The target was a VOC domain-containing protein, or possibly one domain of it.

Target sequence: MSRMLFVNLPVADLPASMAFYAALGFENNPQFTDETAACMVWSEAIYVMLLTHEKWRTFTDRPIPPSHSSEVMLALSHESRDIVDAVNEAAARHGGSADINPRQDLGFMYSRSLADPDGHVWEMMWMDMSAMENS

Starting nanobody, numbered sequentially like the target: EVQLVESGGGLVQPGGSLRLSCAASGRTSSIQFLGWFRQAPGKGRELVASIPVKDGKKYYPDSVEGRFTISRDNAKRMVYLQMNSLRAEDTAVYYCAAFRWLPFYYFRPYWGQGTQVTVSS

Backbone model:
């Protein structure tokens, strides 16, 4: 049985959030998408479920935080520095925010931070995998 | 805790050379990369060079590639920066840094106190 991660995110405008995540490289799975929830696929094992606030509240009584508050920061790996730059810039074009934290460039690692339209924080990073092979 | 102490900064003319040294002490067994960063007045701290503690690829930004060389001596727990063909824009405080990481996760670096390099005619 393969291990999986599903990240549930409450969103104010489901169609807008679907467009945002598609622009970052997630793929919508229409079989698990309706007017209350969208399944956004990163890989065979990593998914983001975008939930309307009404749908979110069917799972929990915990309050939805304001958009300027964060409980988590989520990270995704990318194949190149250029892709890290492109996804950050796409965030700004699709209703999110680019560079919400200072960029990190350590030579062997490069990262930029973005927020989606609801203020959910993602760190997009590249790491030189040859540094791992030689270490 | 890791402690880093830089030395070798100074005043040099354009076209000149300097060699910076950094002595590492303390709990260094978890350190995987060593590096040099610099900070010019009114600017953020930027990478100048990094090197793995084990064998591997050295990293340089385009602005110093071909002019600066990072090296290390693990037995002496030292890291060095050889700076050649210095230019006025290389004027900055230079910081030694030490890094720990997991795949796709990094920790805040340890920093030295910095050493001033001034390139002026």
């Amino acid at each position: 049985m393969s291990r999986m991660l599903f990240v549930n995110l409450p969103v104010a405008d489901l169609p807008a959030s679907m467009a945002f995540y598609a622009a970052l490289g997630f793929e919508n799975n229409p079989q698990f998408t309706d007017e209350t929830a969208a399944c956004m696929v990163w890989s065979e094992a990593i998914y983001v479920m975008l939930l309307t606030h009404e749908k979110w509240r069917t799972f929990t009584d915990r309050p939805i935080p304001p958009s300027h508050s964060s409980e988590v920061m989520l990270a995704l790996s990318h194949e190149s520095r250029d892709i890290v730059d492109a996804v950050n810039e796409a965030a700004a074009r699709h209703g999110g925010s680019a560079d919400i934290n200072p960029r990190q460039d350590l030579g062997f690692m490069y990262s930029r931070s973005l927020a989606d339209p609801d203020g959910h924080v993602w760190e997009m990073m590249w790491m030189d995998m040859s540094a791992m092979e030689n270490s | 805790e890791v402690q880093l102490v830089e030395s070798g900064g100074g005043l040099v003319q354009p076209g000149g050379s300097l060699r910076l040294s950094c002595a590492a002490s303390g709990r260094t067994s978890s350190i995987q990369f060593l590096g040099w960063f610099r900070q010019a007045p009114g600017k953020g701290r930027e990478l100048v060079a990094s090197i793995p503690v084990k064998d591997g690829k050295k990293y340089y930004p385009d602005s110093v590639e071909g002019r600066f060389t990072i090296s290390r001596d693990n037995a002496k727990r030292m890291v060095y920066l050889q700076m050649n063909s210095l230019r006025a824009e290389d004027t900055a405080v230079y910081y030694c840094a030490a890094f720990r990481w997991l795949p796709f996760y990094y920790f805040r670096p340890y920093w030295g106190q910095g050493t001033q390099v001034t390139v002026s005619s």

Every structure and outcome you will see was computed, and no affinity was measured.

## Design 1

The first design tried p.Asp55Asn and p.Tyr59Ser, both in the binder's CDR2, and predicted binding dropped. Asp55 had only grazed the target's Asn134. Tyr59, though, had lain against target Gly107 and Phe108 and both packed against and hydrogen-bonded to Asp128. The variant could not be placed reliably on the target. I would suspect the serine, which lacks tyrosine's ring and reach, but the substitutions came together.

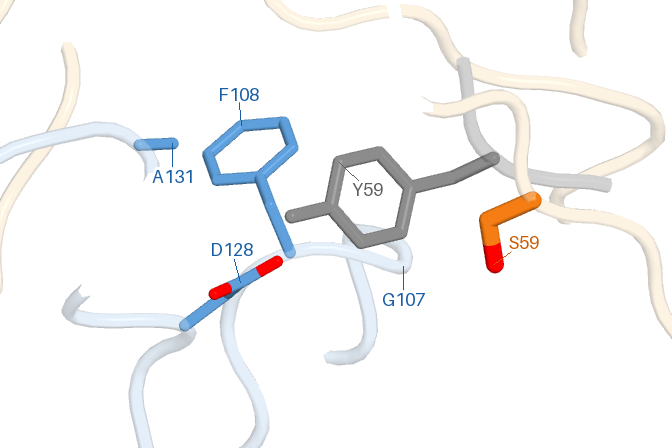
Here is p.Tyr59Ser near target Gly107, Phe108, Asp128 and Ala131, with the old side chain gray, the new one orange and target residues blue. Here and below, any dashes link polar atoms that lie close in one sampled model; a bond that most other predictions lack is treated as absent in the text.

## Design 2

After p.Tyr59Met alone, the binder was predicted to bind more loosely. Again no dependable pose emerged. Methionine is long and hydrophobic, but it offers neither a flat face for the target's Gly107 and Phe108 nor a hydroxyl for Asp128, so greasy bulk was apparently not enough.

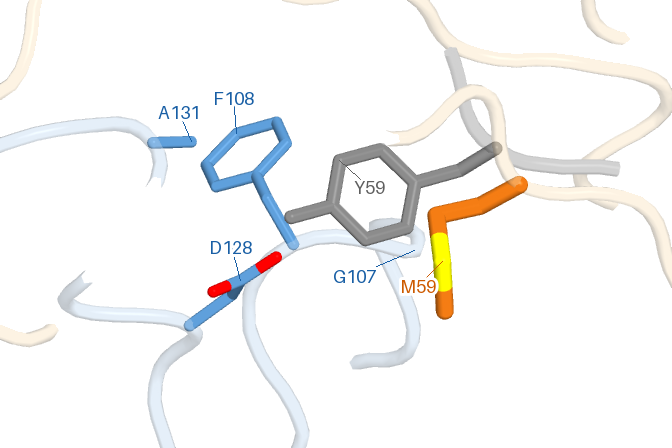
This view shows p.Tyr59Met with target Gly107, Phe108, Asp128 and Ala131.

## Design 3

Pairing p.Tyr59Asn with p.Arg108Gly in CDR3 was unfavorable for predicted binding. The binder's Arg108 had made no stable contact, and the variant's placement was uncertain. Asparagine can donate a hydrogen bond, but was probably too short to stand in for tyrosine. The glycine may also have loosened the loop.

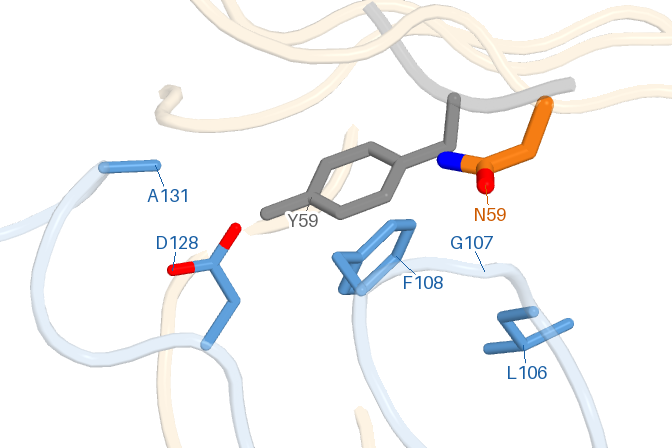
Target Leu106, Gly107, Phe108, Asp128 and Ala131 accompany p.Tyr59Asn.

## Design 4

With p.Phe104Val and p.Tyr106Leu in CDR3, the binder was expected to grip about the same. Its Tyr106 had packed against target Gln104, Leu106 and Met109, whereas the leucine only brushed Met73. But the pose shifted, and binder position 104, previously without a steady partner, now laid its valine on target Leu106 and Met109. One hydrophobic group seemed to cover for another. The starting nanobody remained the running best.

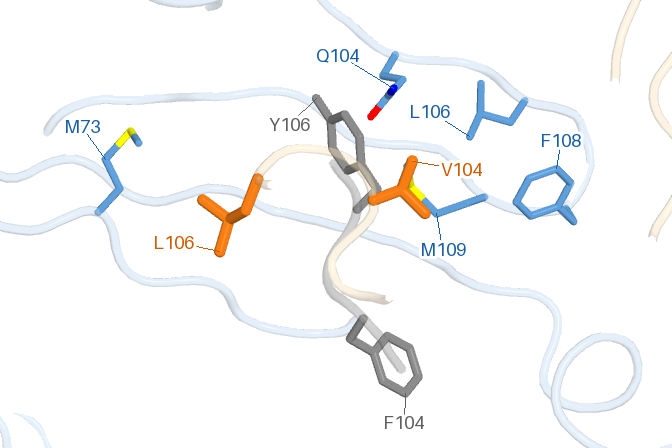
The old binder is overlaid on the new pose to show p.Tyr106Leu and p.Phe104Val with target Met73, Gln104, Leu106, Phe108 and Met109.

## Design 5

Next came p.Phe33Leu in CDR1 and p.Ser50Ala in CDR2: a far worse binder, by prediction. Phe33 had rested on target Phe108 and Ala131, and Ser50 had hydrogen-bonded to the backbone of target Leu106. No credible pose remained. Losing the ring, the hydroxyl or both could have been responsible.

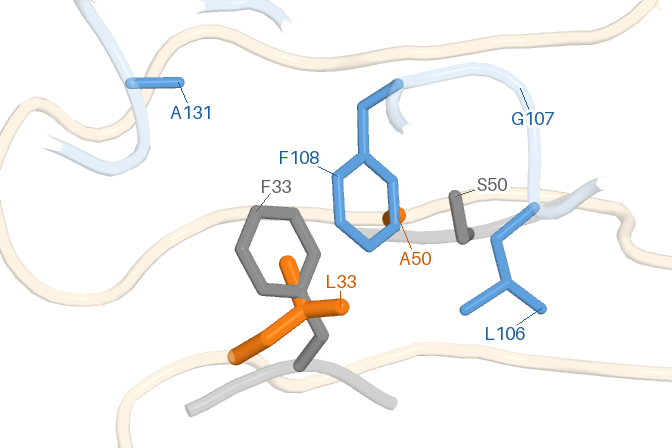
Here p.Phe33Leu and p.Ser50Ala appear with target Leu106, Gly107, Phe108 and Ala131.

## Design 6

This design tried p.Lys57Gly in CDR2 and p.Phe99Trp in CDR3; modelled binding fell sharply. Lys57 had formed a salt bridge with target Asp128, and Phe99 had packed against target Leu106. The complex could no longer be modelled with confidence. Glycine removed the charge, and the larger tryptophan may have crowded the leucine.

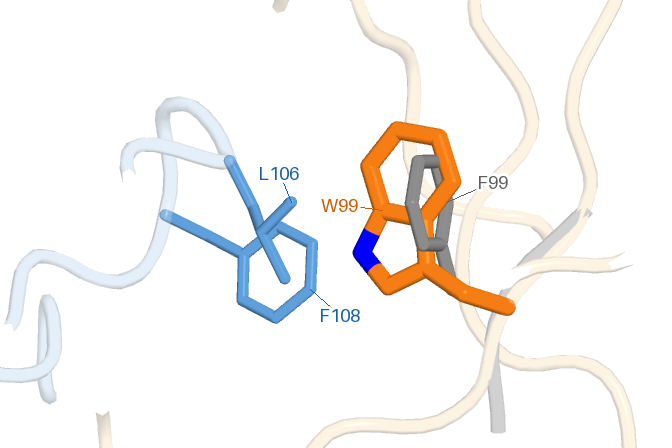
With the variant laid onto the earlier pose, p.Phe99Trp is shown by target Leu106 and Phe108.

## Design 7

After p.Tyr59Asn and p.Phe104Ile, the binder was predicted to bind more loosely. Its pose was again unresolved. Since the binder's Phe104 had no steady contact to lose, the simpler inference was that Tyr59's ring and its bond to target Asp128 were missed.

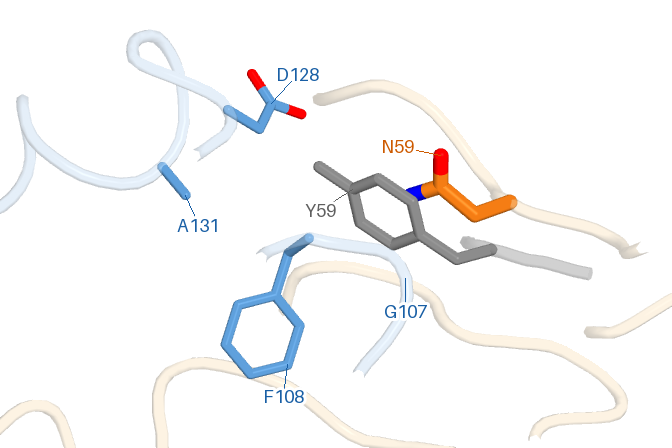
This close-up shows p.Tyr59Asn with target Gly107, Phe108, Asp128 and Ala131.

## Design 8

The combination of p.Tyr59Val and p.Phe99Leu was strongly unfavorable for computed binding. It took away rings from both the target's Gly107–Phe108 stretch and its Leu106, and left no trustworthy pose. Smaller aliphatic side chains plausibly covered that loop poorly, though I could not divide the blame.

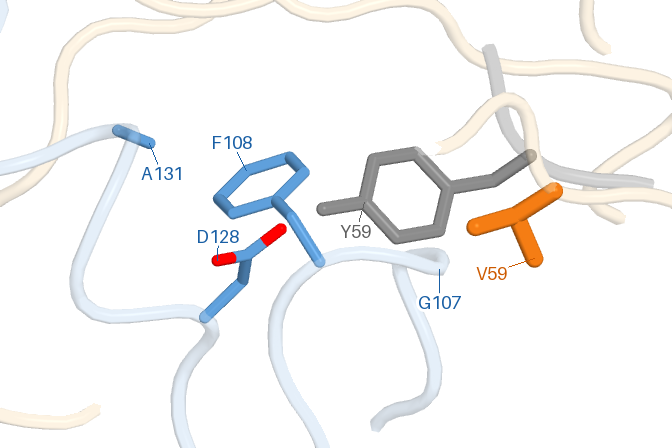
Target Gly107, Phe108, Asp128 and Ala131 are drawn around p.Tyr59Val.

## Design 9

With p.Trp101Ile in CDR3, the binder was predicted to grip the target better. Tryptophan had touched target Phe108, Met127 and Met132. Isoleucine kept Phe108 and Met132 and let go of Met127, while the binder's Phe104 gained packing on target Trp126. Perhaps the compact hydrophobe let the loop settle against the target's strand. This became the running best.

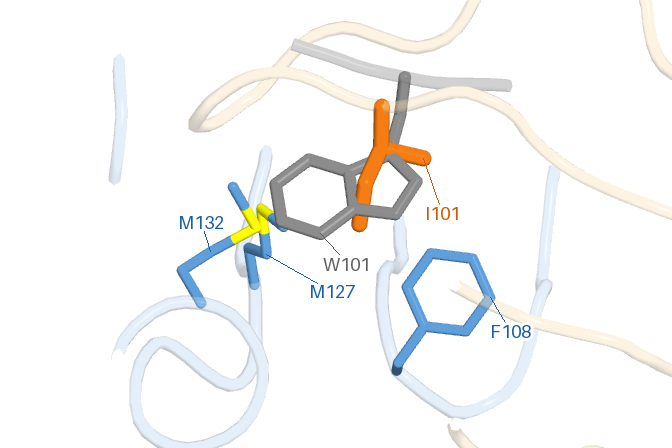
Here is p.Trp101Ile with target Phe108, Met127 and Met132.

## Design 10

Onto that went p.Phe99Leu and p.Tyr106Trp: a worse binder, as modelled. Phe99 had been touching target Leu106 and Phe108, and leucine kept only Leu106. The binder's Tyr106 had hydrogen-bonded to target Gln104 and packed there and on Leu106 and Met109; tryptophan found no lasting partner. The pose moved, and binder Pro103 left target Met132 while binder Phe104 left Ser77 and Met125. The damage seemed to spread along CDR3.

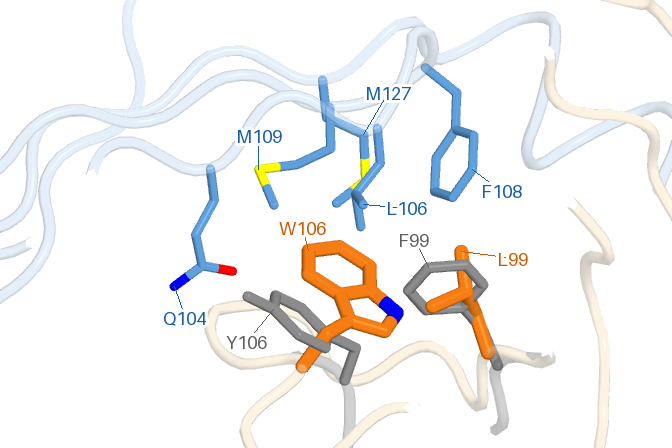
The old binder is laid onto the new pose for p.Tyr106Trp and p.Phe99Leu, with target Gln104, Leu106, Phe108, Met109 and Met127.

## Design 11

Here p.Asp55Glu and p.Phe99Ile were tried, and predicted binding declined. Glutamate merely skimmed target Asn134, where aspartate had held no steady contact. Isoleucine scarcely reached target Leu106 and Phe108, which the phenylalanine had packed against. CDR3 traded other contacts, with Tyr105 gaining target Ala75 and Met125 and Tyr106 losing its hydrogen bond to target Gln104. The gains apparently did not make up for the losses.

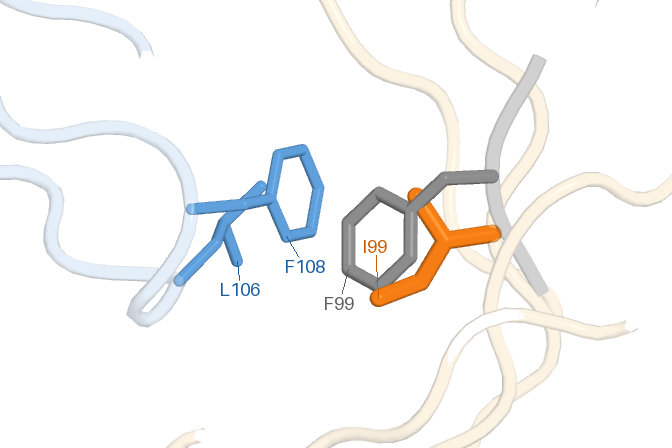
This view places p.Phe99Ile beside target Leu106 and Phe108.

## Design 12

After p.Asp55Asn and p.Tyr106Thr, the binder was expected to bind much as before. Asn55, whose amide can donate hydrogen bonds as aspartate cannot, engaged the backbone of target Ser130 and Glu133 and packed on Ser135. The binder's Lys54 also bonded to Ser135 through its backbone. Meanwhile threonine lost tyrosine's hold on target Gln104, Leu106 and Met109, and binder Ile101 and Phe104 shed some packing. Gains and losses seemed to cancel, and the running best stayed.

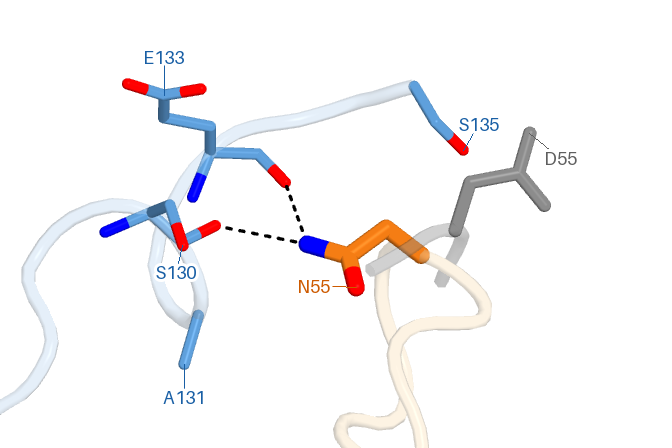
Target Ser130, Ala131, Glu133 and Ser135 are shown with p.Asp55Asn.

## Design 13

Together, p.Phe104Ser and p.Tyr106Arg were highly unfavorable for predicted binding. In the running best, binder Phe104 had spread over target Ser77, Met125, Trp126, Met127 and Met129, and binder Tyr106 over Gln104, Leu106 and Met109. No convincing pose survived. Putting a polar and a charged side chain on this largely hydrophobic surface at once may have been too much.

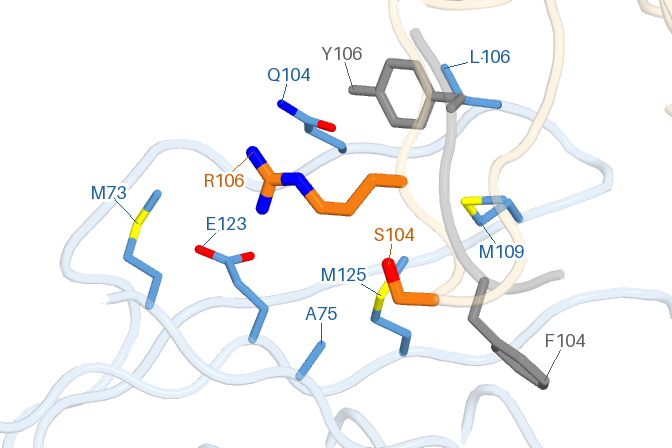
The variant is laid onto the earlier pose to show p.Phe104Ser and p.Tyr106Arg with target Met73, Ala75, Gln104, Leu106, Met109, Glu123 and Met125.

## Design 14

With p.Leu102Ile and p.Phe104Ile in CDR3, the binder was expected to grip worse. Leu102 had lightly touched target Met109, Met127 and Met132, and its replacement brushed only Met127. Ile104 kept target Ser77 and Met125 but lost Trp126, Met127 and Met129, and binder Tyr106 stopped packing on target Gln104. Nothing filled the gaps, which may explain the result.

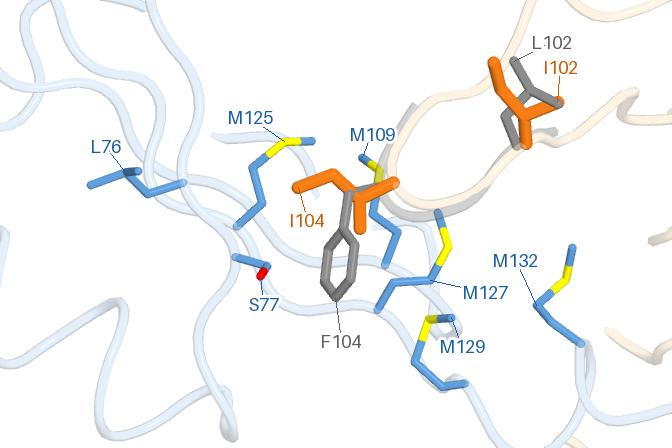
Here p.Phe104Ile and p.Leu102Ile appear with target Leu76, Ser77, Met109, Met125, Met127, Met129 and Met132.

## Design 15

Then p.Tyr59Ile came alone: a much worse binder, in the prediction. With tyrosine's packing on target Gly107 and Phe108 and its bond to Asp128 at stake, the variant had no reliable pose. As with methionine, hydrophobicity did not seem to replace a ring bearing a hydroxyl.

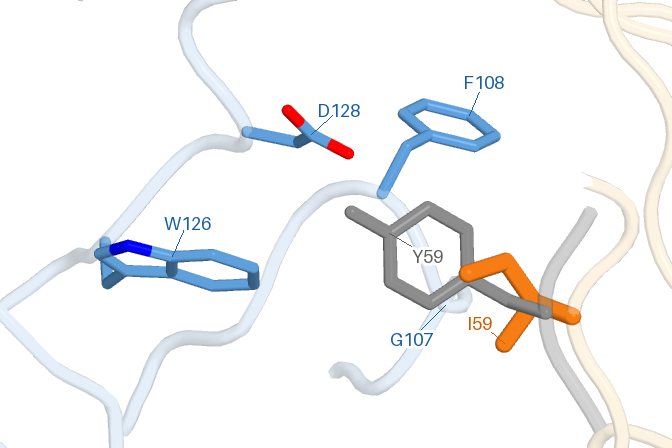
This close-up shows p.Tyr59Ile with target Gly107, Phe108, Trp126 and Asp128.

## Design 16

This design tried p.Pro52Ser in CDR2 and p.Pro103Thr in CDR3; modelled binding rose. Neither new residue held a steady contact, and position 103 gave up proline's packing on target Met132. Elsewhere, binder Tyr105 gained target Met125 and binder Phe107 gained Leu106 and Met109, while binder Phe104 lost Trp126 and binder Tyr106 lost Gln104. Those contacts did not clearly explain the gain, though removing prolines may have freed the loops. This became the running best.

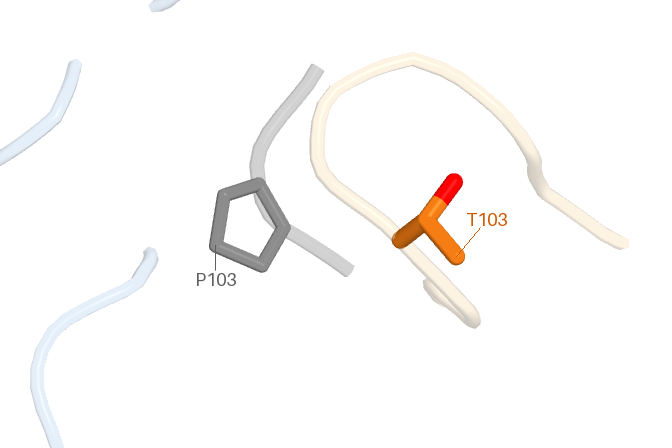
The old binder is laid onto the new pose for p.Pro103Thr, with no target residue near enough to draw.

## Design 17

After p.Asp55Asn and p.Phe104Pro, the binder was predicted to bind more tightly. Asn55, where aspartate had no steady partner, again hydrogen-bonded to the backbone of target Ser130 and Glu133, and packed on Ala131 and Ser135. Binder Ser52 bonded to the backbone of target Ala131, and Lys54's backbone to Ser135. Proline surrendered phenylalanine's packing on target Ser77, Met125, Met127 and Met129, and binder Ile101 and Phe107 lost contacts too. The CDR2 network may have outweighed this, or proline may have usefully reshaped CDR3. Both substitutions were kept.

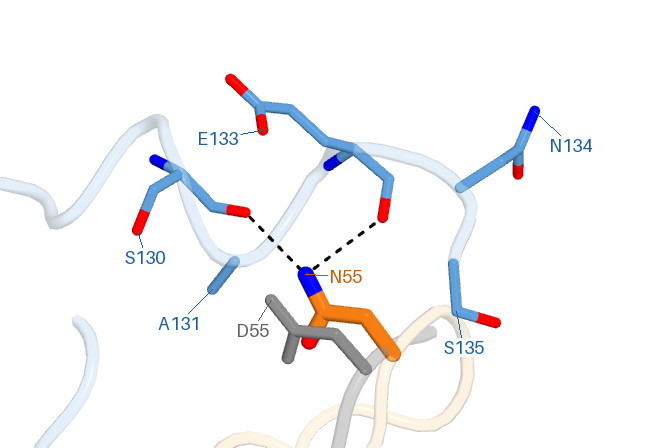
Here is p.Asp55Asn with target Ser130, Ala131, Glu133, Asn134 and Ser135.

## What the predictions favored

Design 17 was the best overall, carrying p.Pro52Ser, p.Asp55Asn, p.Trp101Ile, p.Pro103Thr and p.Phe104Pro. It was predicted to bind far better than the start, with moderate confidence in its interface.

Final sequence: EVQLVESGGGLVQPGGSLRLSCAASGRTSSIQFLGWFRQAPGKGRELVASISVKNGKKYYPDSVEGRFTISRDNAKRMVYLQMNSLRAEDTAVYYCAAFRILTPYYFRPYWGQGTQVTVSS

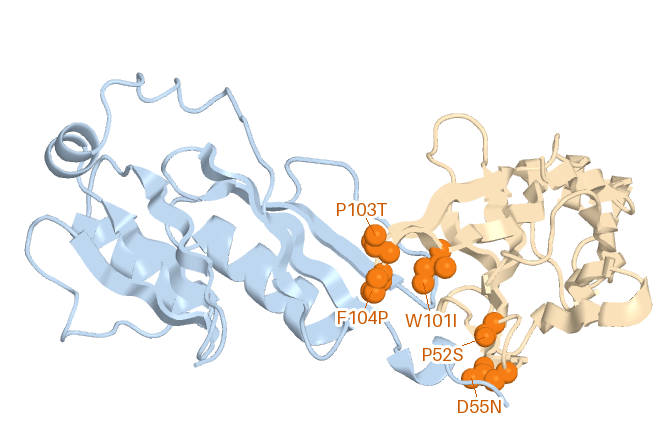
The whole final complex shows the target in pale blue, the binder in pale orange and the side chains changed from the start as orange spheres.

So what did this target want? The predictions favored hydrophobic cover for its Leu106–Phe108 loop, supplied by binder Phe33, Phe37, Leu47, Tyr59 and Phe99, with Ser50 bonding to the loop's backbone. At target Asp128, they favored tyrosine's hydroxyl at binder position 59 and the positive charge of Lys57. Toward the end of the target chain, they favored small polar side chains, binder Ser52 and Asn55, bonding to backbone, and a compact Ile101 against target Met132. Asn55 appeared in an improved design only alongside Pro104, so its own share was uncertain.

The target's methionine-rich strand was finally covered by binder Tyr105, Tyr106 and Phe107, with Tyr106 also bonding to target Glu123. This part seemed adaptable, since binder positions 104 and 106 could each lose a ring in some combinations.

The clearest thing to avoid was replacing Tyr59. The predictions also went against every change to Phe99, the changes to Phe33, Ser50 and Lys57, and serine at 104 with arginine at 106, although all of those were seen only in pairs.